Designing a minibinder for a Bacillota dual OB-containing protein

The surface our binder covered was built from strands and the loops between them, with aromatic side chains lying among charged ones. It belonged to the Dual OB-containing domain-containing protein from Bacillota, and the sequence used may be just one domain of it.

The target: MYKEIILLTMSRKKGGFCTTGIDIKTGNWVRIVSDNESIQHAVTHDDMVYEDESMPQIMDIIKIKCKKYFPNYYQPENYVLNNSYYWEKTGQASIKELLQIHPSEKMPFIFHDTDRCISGTFLKNINEEDRHSLILILPEDVCIHVQEFPEKKKVTLSFNYNGNRYRYMSITDTEFENTYLQYQKGNYKYNQDCLLVISLGDIHTDQMHYKIIAKVLNAD

The starting design, an 87-residue minibinder: GMTREEKFQMALEATIDQVRDIVEGGDTFENEVGVYYRTYINAGEALFEEDQNENLRKELEKEFPDLEVVVTKMGDDNVRINLIIKN

Modelled complex:
């Protein structure tokens, strides 16, 4: 089967990438995974190149040959790629075009509560129809935290969503992170309109799935 | 380089800033143990060694005398700091 998606995230994970987007026909979330369990289903660089060997860019429209639907207890969006085929760029979408097929989501909470993480046990016990691991939101009052710790700097975000403040949320958008790693420690107001793609990460050693900002999309 | 004490003080200062923000936010819940701030702090093991946890707890309670601070090792790579309102 083919999936044709607007690419929204291409974040690094052990062994490759975590790749997600919006199906242009249905407006639904799609997570592209490999069938390689030894790298926890990561998509490798070689799996995701175009025929000219260039890499995809965020907001490319990409046609991807997939083998099967591959959900788990917290990720109902998963499709296994067929790595015998190149990815095919068929266009590029604007933020406006994205929002026409997938408006910013209006949920009471980001993944069921206001915490930065959620237990694997909780996720295993919710109804299948309530499962999701990806959300596109319109935040308000975005604050960037640049913290200095011994031998590292850290960038996190706080923001308001649907009447709740989410604080010190982890981010894996490398471009965004690298920009603010140049700053002195402190708190900075983010004055640009943006959308956030937020993802549940893999289960951590504390048996929690962390809520991770995978992409900051500027609305222009 | 930084000494071990300087590293601890730098990490403590960053942690105090987070606690202040959480307390000013005022978002709490109650259970059978007490009244908790809903937001907790994850501090990686590289920031606070296990032998520093009691000192971290004491310094945070000194800065925030209305709080009971609970520092818990969570798996191999996380130290969780919970904030409980004293009665």
């Amino acid at each position: 089967m083919y999936k044709e998606i607007i690419l929204l995230t291409m974040s690094r994970k052990k062994g490759g990438f975590c790749t997600t987007g919006i199906d242009i026909k249905t407006g639904n979330w799609v997570r592209i995974v490999s069938d390689n369990e030894s790298i926890q289903h990561a998509v490798t660089h070689d799996d995701m190149v175009y025929e000219d060997e260039s890499m995809p860019q965020i907001m490319d429209i990409i046609k991807i040959k997939c083998k099967k639907y591959f959900p788990n207890y917290y990720q109902p969006e998963n499709y296994v790629l067929n790595n015998s085929y190149y990815w095919e760029k068929t266009g590029q979408a604007s933020i406006k075009e994205l929002l026409q097929i997938h408006p910013s989501e209006k949920m009471p909470f980001i993944f069921h509560d206001t915490d930065r993480c959620i237990s694997g046990t909780f996720l295993k016990n919710i109804n299948e129809e309530d499962r999701h691991s990806l959300i596109l939101i319109l935040p308000e009052d975005v604050c960037i935290h640049v913290q200095e710790f011994p031998e590292k700097k850290k960038v996190t975000l706080s923001f308001n969503y649907n009447g709740n403040r989410y604080r010190y949320m982890s981010i894996t958008d490398t471009e965004f992170e690298n920009t603010y790693l140049q700053y002195q420690k402190g708190n900075y107001k983010y004055n640009q309109d943006c959308l956030l793609v937020i993802s549940l990460g893999d289960i951590h050693t504390d048996q929690m799935h962390y809520k991770i900002i995978a992409k900051v999309l500027n609305a222009d | 380089g930084m000494t071990r004490e300087e590293k601890f003080q730098m990490a403590l200062e960053a942690t105090i800033d987070q606690v202040r923000d959480i307390v000013e936010g005022g978002d709490t819940f109650e259970n059978e143990v007490g009244v908790y701030y809903r937001t907790y702090i994850n501090a990686g093991e590289a920031l606070f060694e296990e032998d520093q946890n009691e000192n971290l707890r004491k310094e945070l309670e000194k800065e925030f005398p209305d709080l009971e601070v609970v520092v818990t090792k969570m798996g191999d790579d996380n130290v969780r700091i919970n904030l409980i309102i004293k009665n």

All structures here were computed, and each effect on binding was judged from a model's assessment of the predicted interface, with nothing measured.

At the outset, the binder's first helix laid Met10 and Ala14 against target Phe149, and Gln18 and Asp21 against target Tyr168. From its strands, Tyr40 reached target Asp115 and Asn78 reached target Tyr210. Every change was made in the binder, and each variant was built from and compared with the best design so far, the incumbent.

1. With p.Ala14Glu and p.Asp21Thr, the variant ranked worse than the starting design. On the first helix, Ala14 had rested against target Phe149, while Asp21 had formed a salt bridge with target Arg167 and leaned on Tyr168. The variant could not be placed reliably. A charged glutamate may have suited the phenyl ring less well than a small methyl group, but either change could have been responsible.

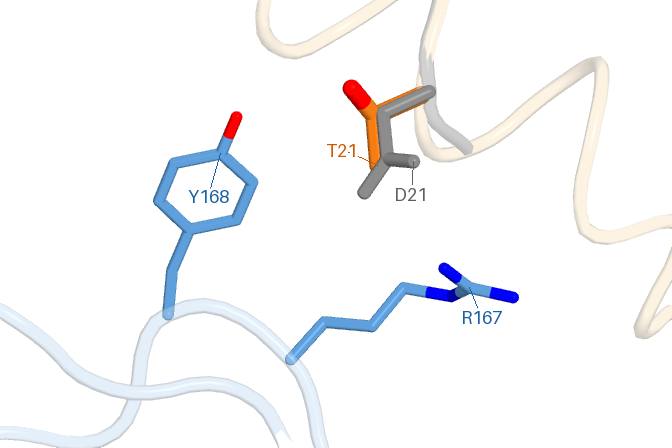
The p.Asp21Thr change, with the old side chain gray, the new one orange, and target Arg167 and Tyr168 blue. Here and below, any dashes link polar atoms that lie close in one sampled model; the text counts only contacts that most of the models share.

2. The single change p.Met10Tyr gave a poorer predicted binder. Met10, also on the first helix, had lain against target Glu148 and Phe149, and with tyrosine there was no dependable binding arrangement. Methionine can bend to follow a surface, so a rigid ring with a polar tip may simply have fitted less well.

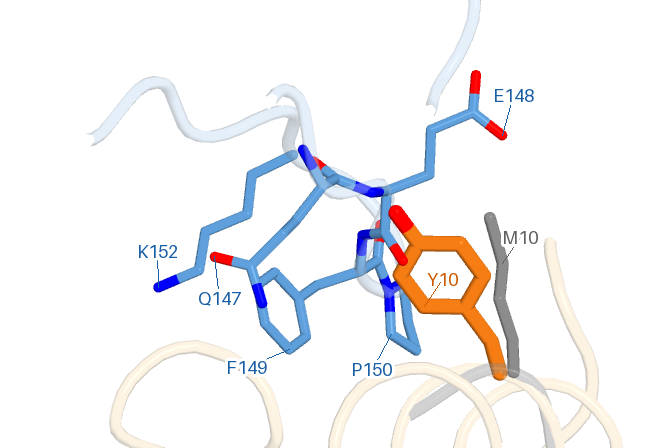
The p.Met10Tyr change beside target Gln147, Glu148, Phe149, Pro150 and Lys152.

3. Together, p.Gly1Ser, p.Gly34His and p.Gly44Lys made the modelled interaction stronger, and all three were carried forward. Position 34 lay in the second strand and the others in loops, and none held a steady target contact before or after. The binder shifted, losing the salt bridge from Lys7 to target Glu151 and the packing of Tyr40 on target Asp115 and Leu47 on target Phe149. Replacing glycines may have steadied the backbone, but the contacts did not explain the gain.

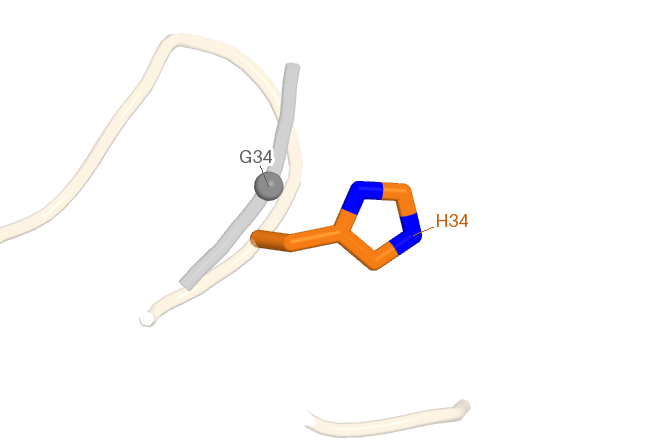
The p.Gly34His change, with no target residue near enough to draw.

4. Predicted affinity was far lower with p.Lys7Ser and p.Asp77His. Lys7, on the first helix, had rested on target Pro150, and Asp77, in the fourth strand, had only grazed target His204. The new side chains could not be located with confidence. Serine lacks the long carbon chain that lysine can lay against a proline, though that possible cost could not be separated from the histidine's effect.

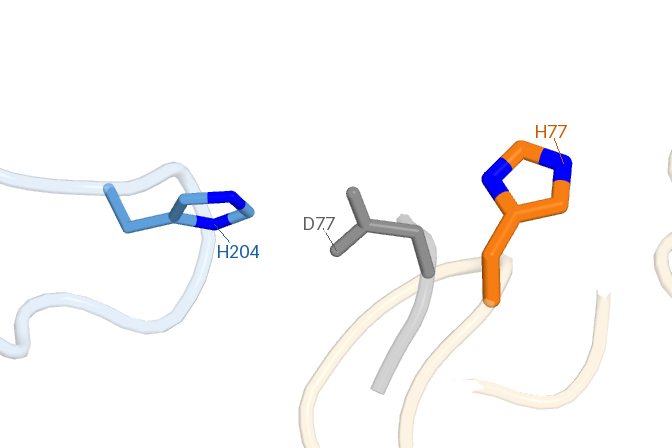
The p.Asp77His change next to target His204.

5. A variant combining p.Asp27Asn, p.Tyr40Phe and p.Asp76Ile ranked far worse. Loop residue Asp27 had made a salt bridge with target Arg167, and Asp76, in another loop, had brushed target Thr205. Tyr40, in the second strand, had touched target Cys117 and made a backbone hydrogen bond with Arg116. No trustworthy complex emerged. Removing the charges or the tyrosine hydroxyl might each have contributed.

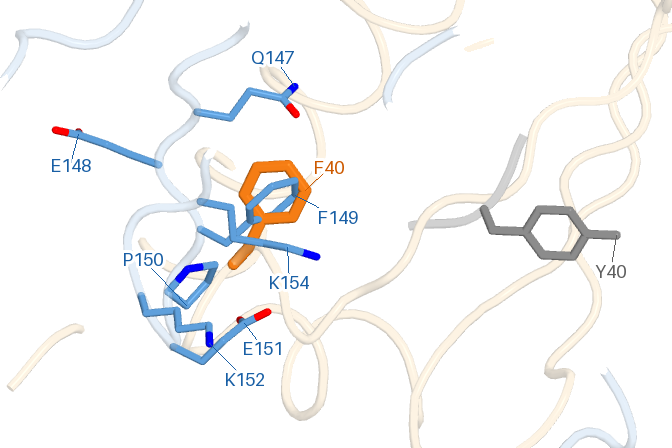
The p.Tyr40Phe change, drawn with target residues including Phe149, Pro150 and Glu151.

6. Pairing p.Asp21Thr with p.Asn78Ser made the modelled interaction much weaker. Asp21 had paired with target Arg167 and both touched and hydrogen-bonded to Tyr168. Asn78, in the fourth strand, had hydrogen-bonded to target Asp206 and Tyr210. The variant's placement was uncertain, and serine may have been too short to stand in for the amide. Threonine at position 21 had now appeared in two poorer variants, but never alone.

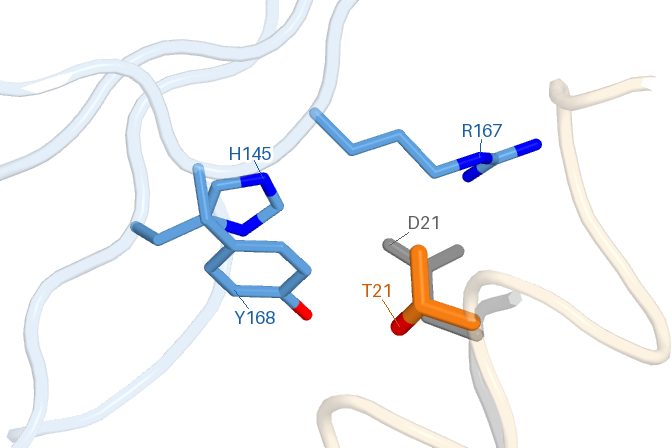
The p.Asp21Thr change among target His145, Arg167 and Tyr168.

7. The changes p.Glu13His and p.Thr39Ser produced a far poorer predicted binder. Glu13, on the first helix, had formed a salt bridge with target Lys185, whereas Thr39, in the second strand, had no lasting target contact. The model found no convincing fit afterwards. Histidine cannot offer lysine a negative charge, which was one plausible cause, and serine's weaker preference for strands was another.

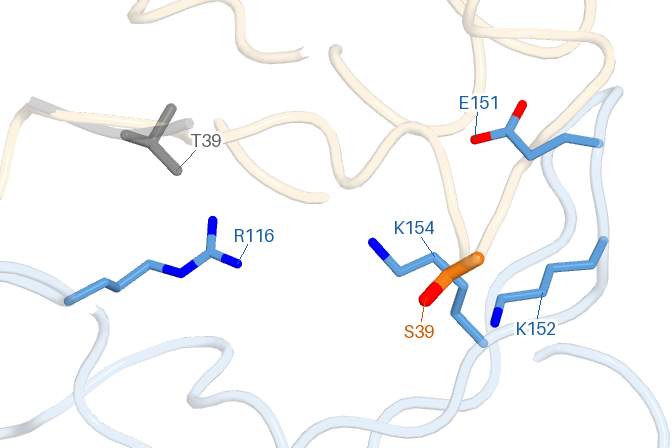
The p.Thr39Ser change, with target Arg116, Glu151, Lys152 and Lys154.

8. Carrying p.Tyr40Leu and p.Glu45Ala, the next variant underperformed badly in silico. Tyr40 had engaged target Arg116 and Cys117, while loop residue Glu45 had only skimmed target Pro150. No reliable new contacts could be read. Leucine is hydrophobic but lacks tyrosine's flat ring and hydroxyl, which may have mattered, as may the lost charge at position 45.

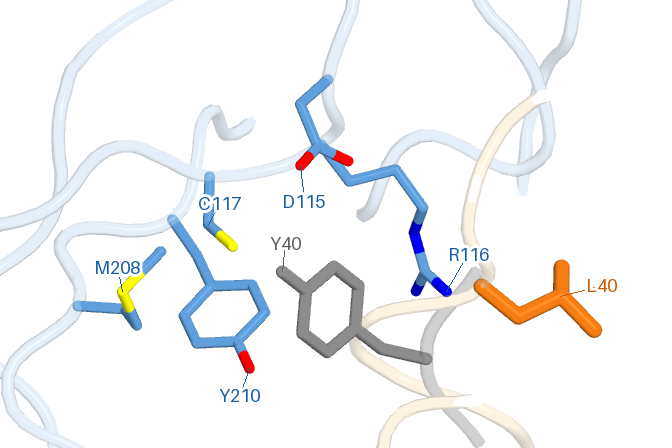
The p.Tyr40Leu change near target Asp115, Arg116, Cys117, Met208 and Tyr210.

9. On its own, p.Asp77Tyr ranked far worse. Asp77 had made just a glancing contact with target His204, yet with tyrosine the binder had no well-defined position. So faint a contact did not explain so large a loss. Since histidine here had also belonged to a much poorer variant, the position may have favored a small or acidic side chain.

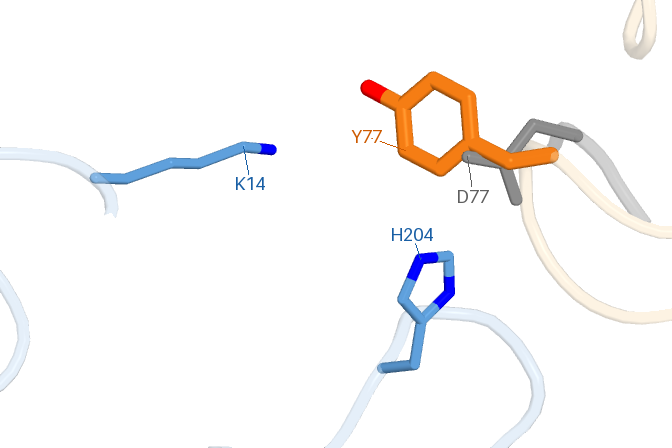
The p.Asp77Tyr change, with target Lys14 and His204.

10. With p.Lys7Phe, p.Gln18Gly and p.Ala43Val, predicted affinity fell steeply. On the first helix, Lys7 had lain against target Pro150 and Gln18 against target Tyr168, while loop residue Ala43 had no steady partner. The resulting complex was too uncertain to interpret. Glycine removes a side chain and tends to loosen a helix, making it a reasonable suspect, though it was not tested alone.

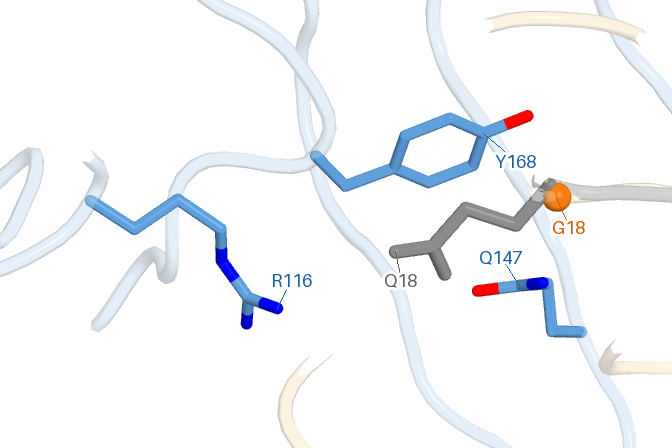
The p.Gln18Gly change beside target Arg116, Gln147 and Tyr168.

11. The charge reversal p.Glu45Lys left the modelled interaction much weaker. Glu45 had scarcely reached target Pro150, and the lysine variant could not be confidently positioned. That contact explained little, but the same stretch of target carried Lys152 and Lys154, which may have repelled another positive charge.

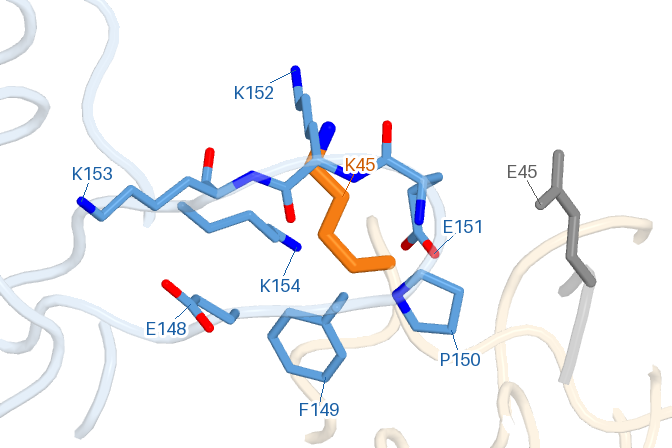
The p.Glu45Lys change alongside the target stretch from Glu148 to Lys154.

12. The single change p.Val33Glu gave a far better predicted binder, which became the incumbent. Neither valine nor glutamate at this loop position kept a steady target contact. Elsewhere, binder Ile22 gained packing against target Tyr168, and binder Phe29 and Tyr40 against target Asp115, while Asn78 lost its hydrogen bond to target Asp206. The benefit therefore seemed indirect, perhaps arising from how the loop seated its neighbors.

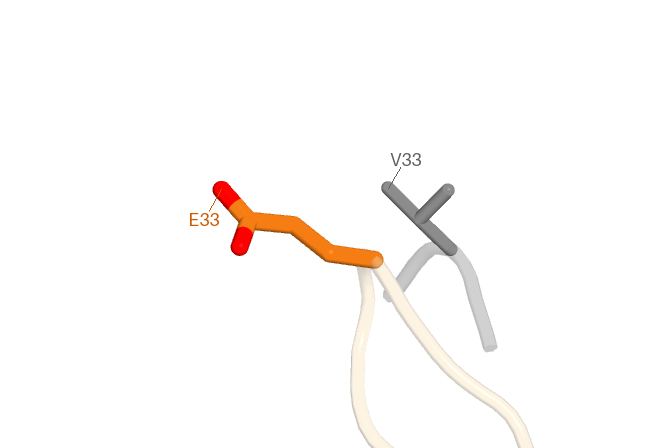
The p.Val33Glu change, with no target residue within drawing distance.

13. With p.Phe29Gly, the variant underperformed the new incumbent in silico by a wide margin. Phe29, in the first strand, had covered target Thr114 and Asp115, and without it no credible arrangement was found. Glycine probably cost both the ring's broad contact surface and some of the strand's stiffness.

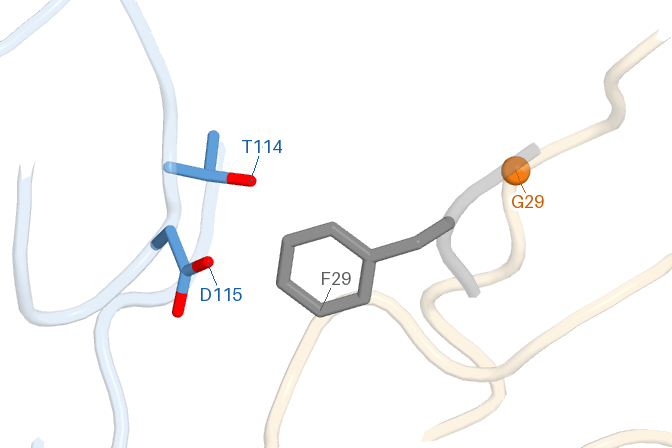
The p.Phe29Gly change beside target Thr114 and Asp115.

14. The combination of p.Asp21Glu, p.Glu45Leu and p.Asn78Tyr ranked far worse. In the incumbent, Glu45 now made salt bridges with target Lys152 and Lys154 and a backbone-to-backbone hydrogen bond with Glu151. Asp21 and Asn78 touched and hydrogen-bonded to target Tyr168 and Tyr210, respectively. The variant's own contacts remained unresolved. Leucine cannot pair with lysines and tyrosine may have crowded position 78, but no single change could be blamed.

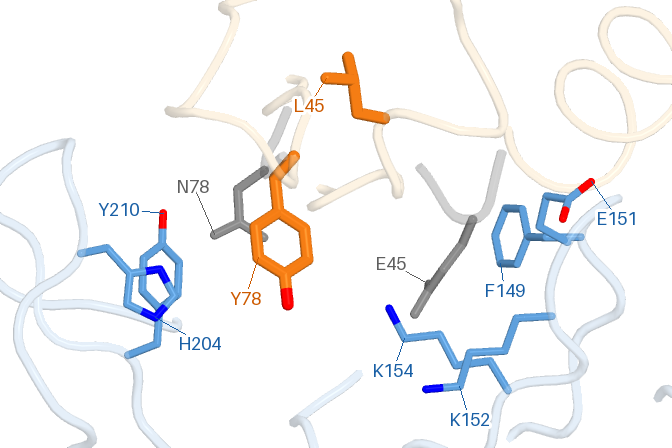
The p.Glu45Leu and p.Asn78Tyr changes, with target residues including Lys152, Lys154, His204 and Tyr210.

15. Predicted affinity was much lower after p.Met10Lys, p.Phe29Lys and p.His34Asn. Met10 had spanned target Glu148, Phe149 and Pro150, Phe29 had sat on target Thr114 and Asp115, and His34 had no persistent contact. The model could not settle on a placement. Putting charges at two hydrophobic packing positions was a likely cause, consistent with the earlier single changes there.

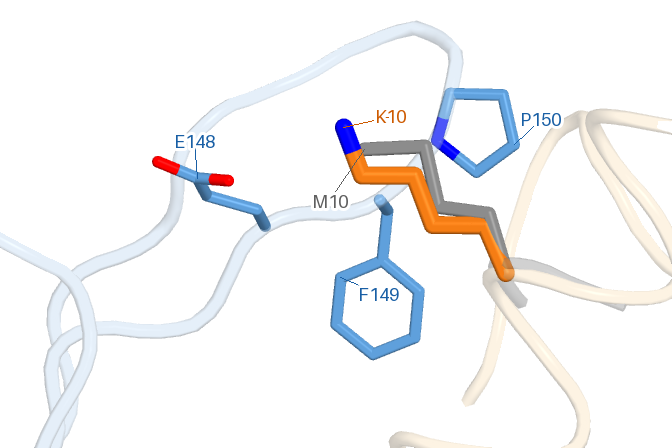
The p.Met10Lys change against target Glu148, Phe149 and Pro150.

16. A variant with p.Asp21Trp and p.Asn55Asp outperformed the incumbent in silico, and both changes were kept. Asp21 had touched and hydrogen-bonded to target Tyr168. Trp21 gave up that bond but spread across target Cys143, His145, Ser158, Arg165, Arg167 and Tyr168, and binder Ile41 gained contact with target Phe149. Position 55, on the second helix, had no steady contact in either form. The broad indole ring, well suited to lying against aromatic and arginine side chains, was the likelier contributor, although it was not isolated.

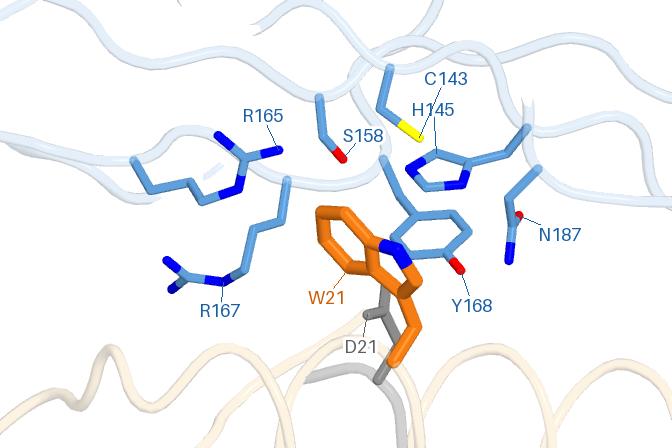
The p.Asp21Trp change among target Cys143, His145, Ser158, Arg165, Arg167, Tyr168 and Asn187.

17. Together, p.Ala14Gln, p.Glu45Asp and p.Asp76Asn made the modelled interaction far weaker. Gln14 kept alanine's contact with target Phe149, adding packing on Gln147 and Glu148 and a hydrogen bond to the latter's backbone. The shorter Asp45 retained the backbone bond to target Glu151 and the salt bridge to Lys154, but lost the bridge to Lys152. Asn76 touched target His204, whereas Asp76 had met Thr205 through packing and a backbone hydrogen bond. Target Asp206 gained a backbone hydrogen bond with binder Gly75 and lost contact with binder Met74. The new contacts apparently did not compensate, though the decisive change remained unclear.

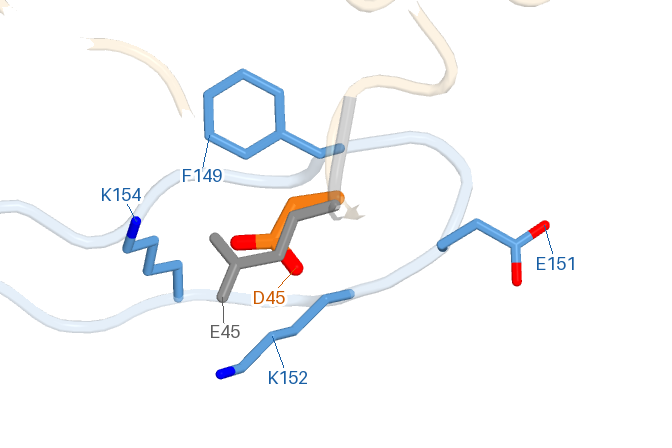
The p.Glu45Asp change near target Phe149, Glu151, Lys152 and Lys154.

The best design overall was variant 16, which ranked far better than the start and had a confidently predicted interface. It carried p.Gly1Ser, p.Asp21Trp, p.Val33Glu, p.Gly34His, p.Gly44Lys and p.Asn55Asp.

Its sequence: SMTREEKFQMALEATIDQVRWIVEGGDTFENEEHVYYRTYINAKEALFEEDQNEDLRKELEKEFPDLEVVVTKMGDDNVRINLIIKN

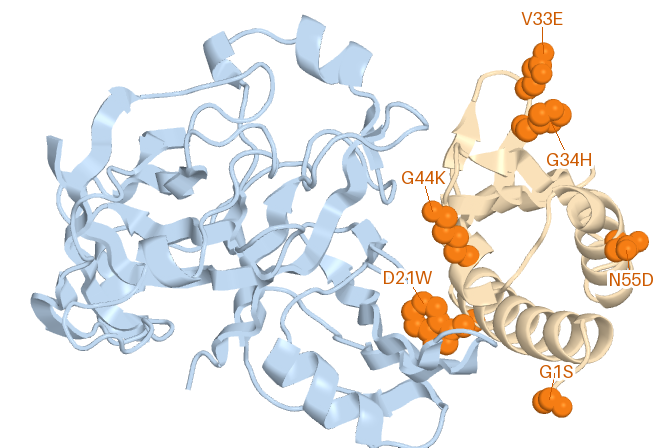
The whole final complex, with the target pale blue, the binder pale orange and side chains that differ from the start as orange spheres.

So what did this target want from a binder? The predictions favored a first helix offering flexible, nonpolar Met10 and small Ala14 to target Phe149, with a large aromatic at position 21, supported by Gln18 and Ile22, around target Tyr168. From the strands, they favored the rings of Phe29 and Tyr40 against the target loop around Asp115.

Around that packing, the preferred design matched acids to the target's basic residues: binder Glu13 to Lys185, Asp27 to Arg167, and Glu45 to Lys152 and Lys154. The amide of binder Asn78 met target Tyr210. Glutamate was also strongly favored at binder position 33, despite making no steady contact.

Single changes argued against tyrosine at binder positions 10 and 77, glycine at 29 and lysine at 45. The predictions also discouraged enlarging Ala14 or replacing Lys7, Tyr40 or Asn78, though less certainly, because those changes always came with others.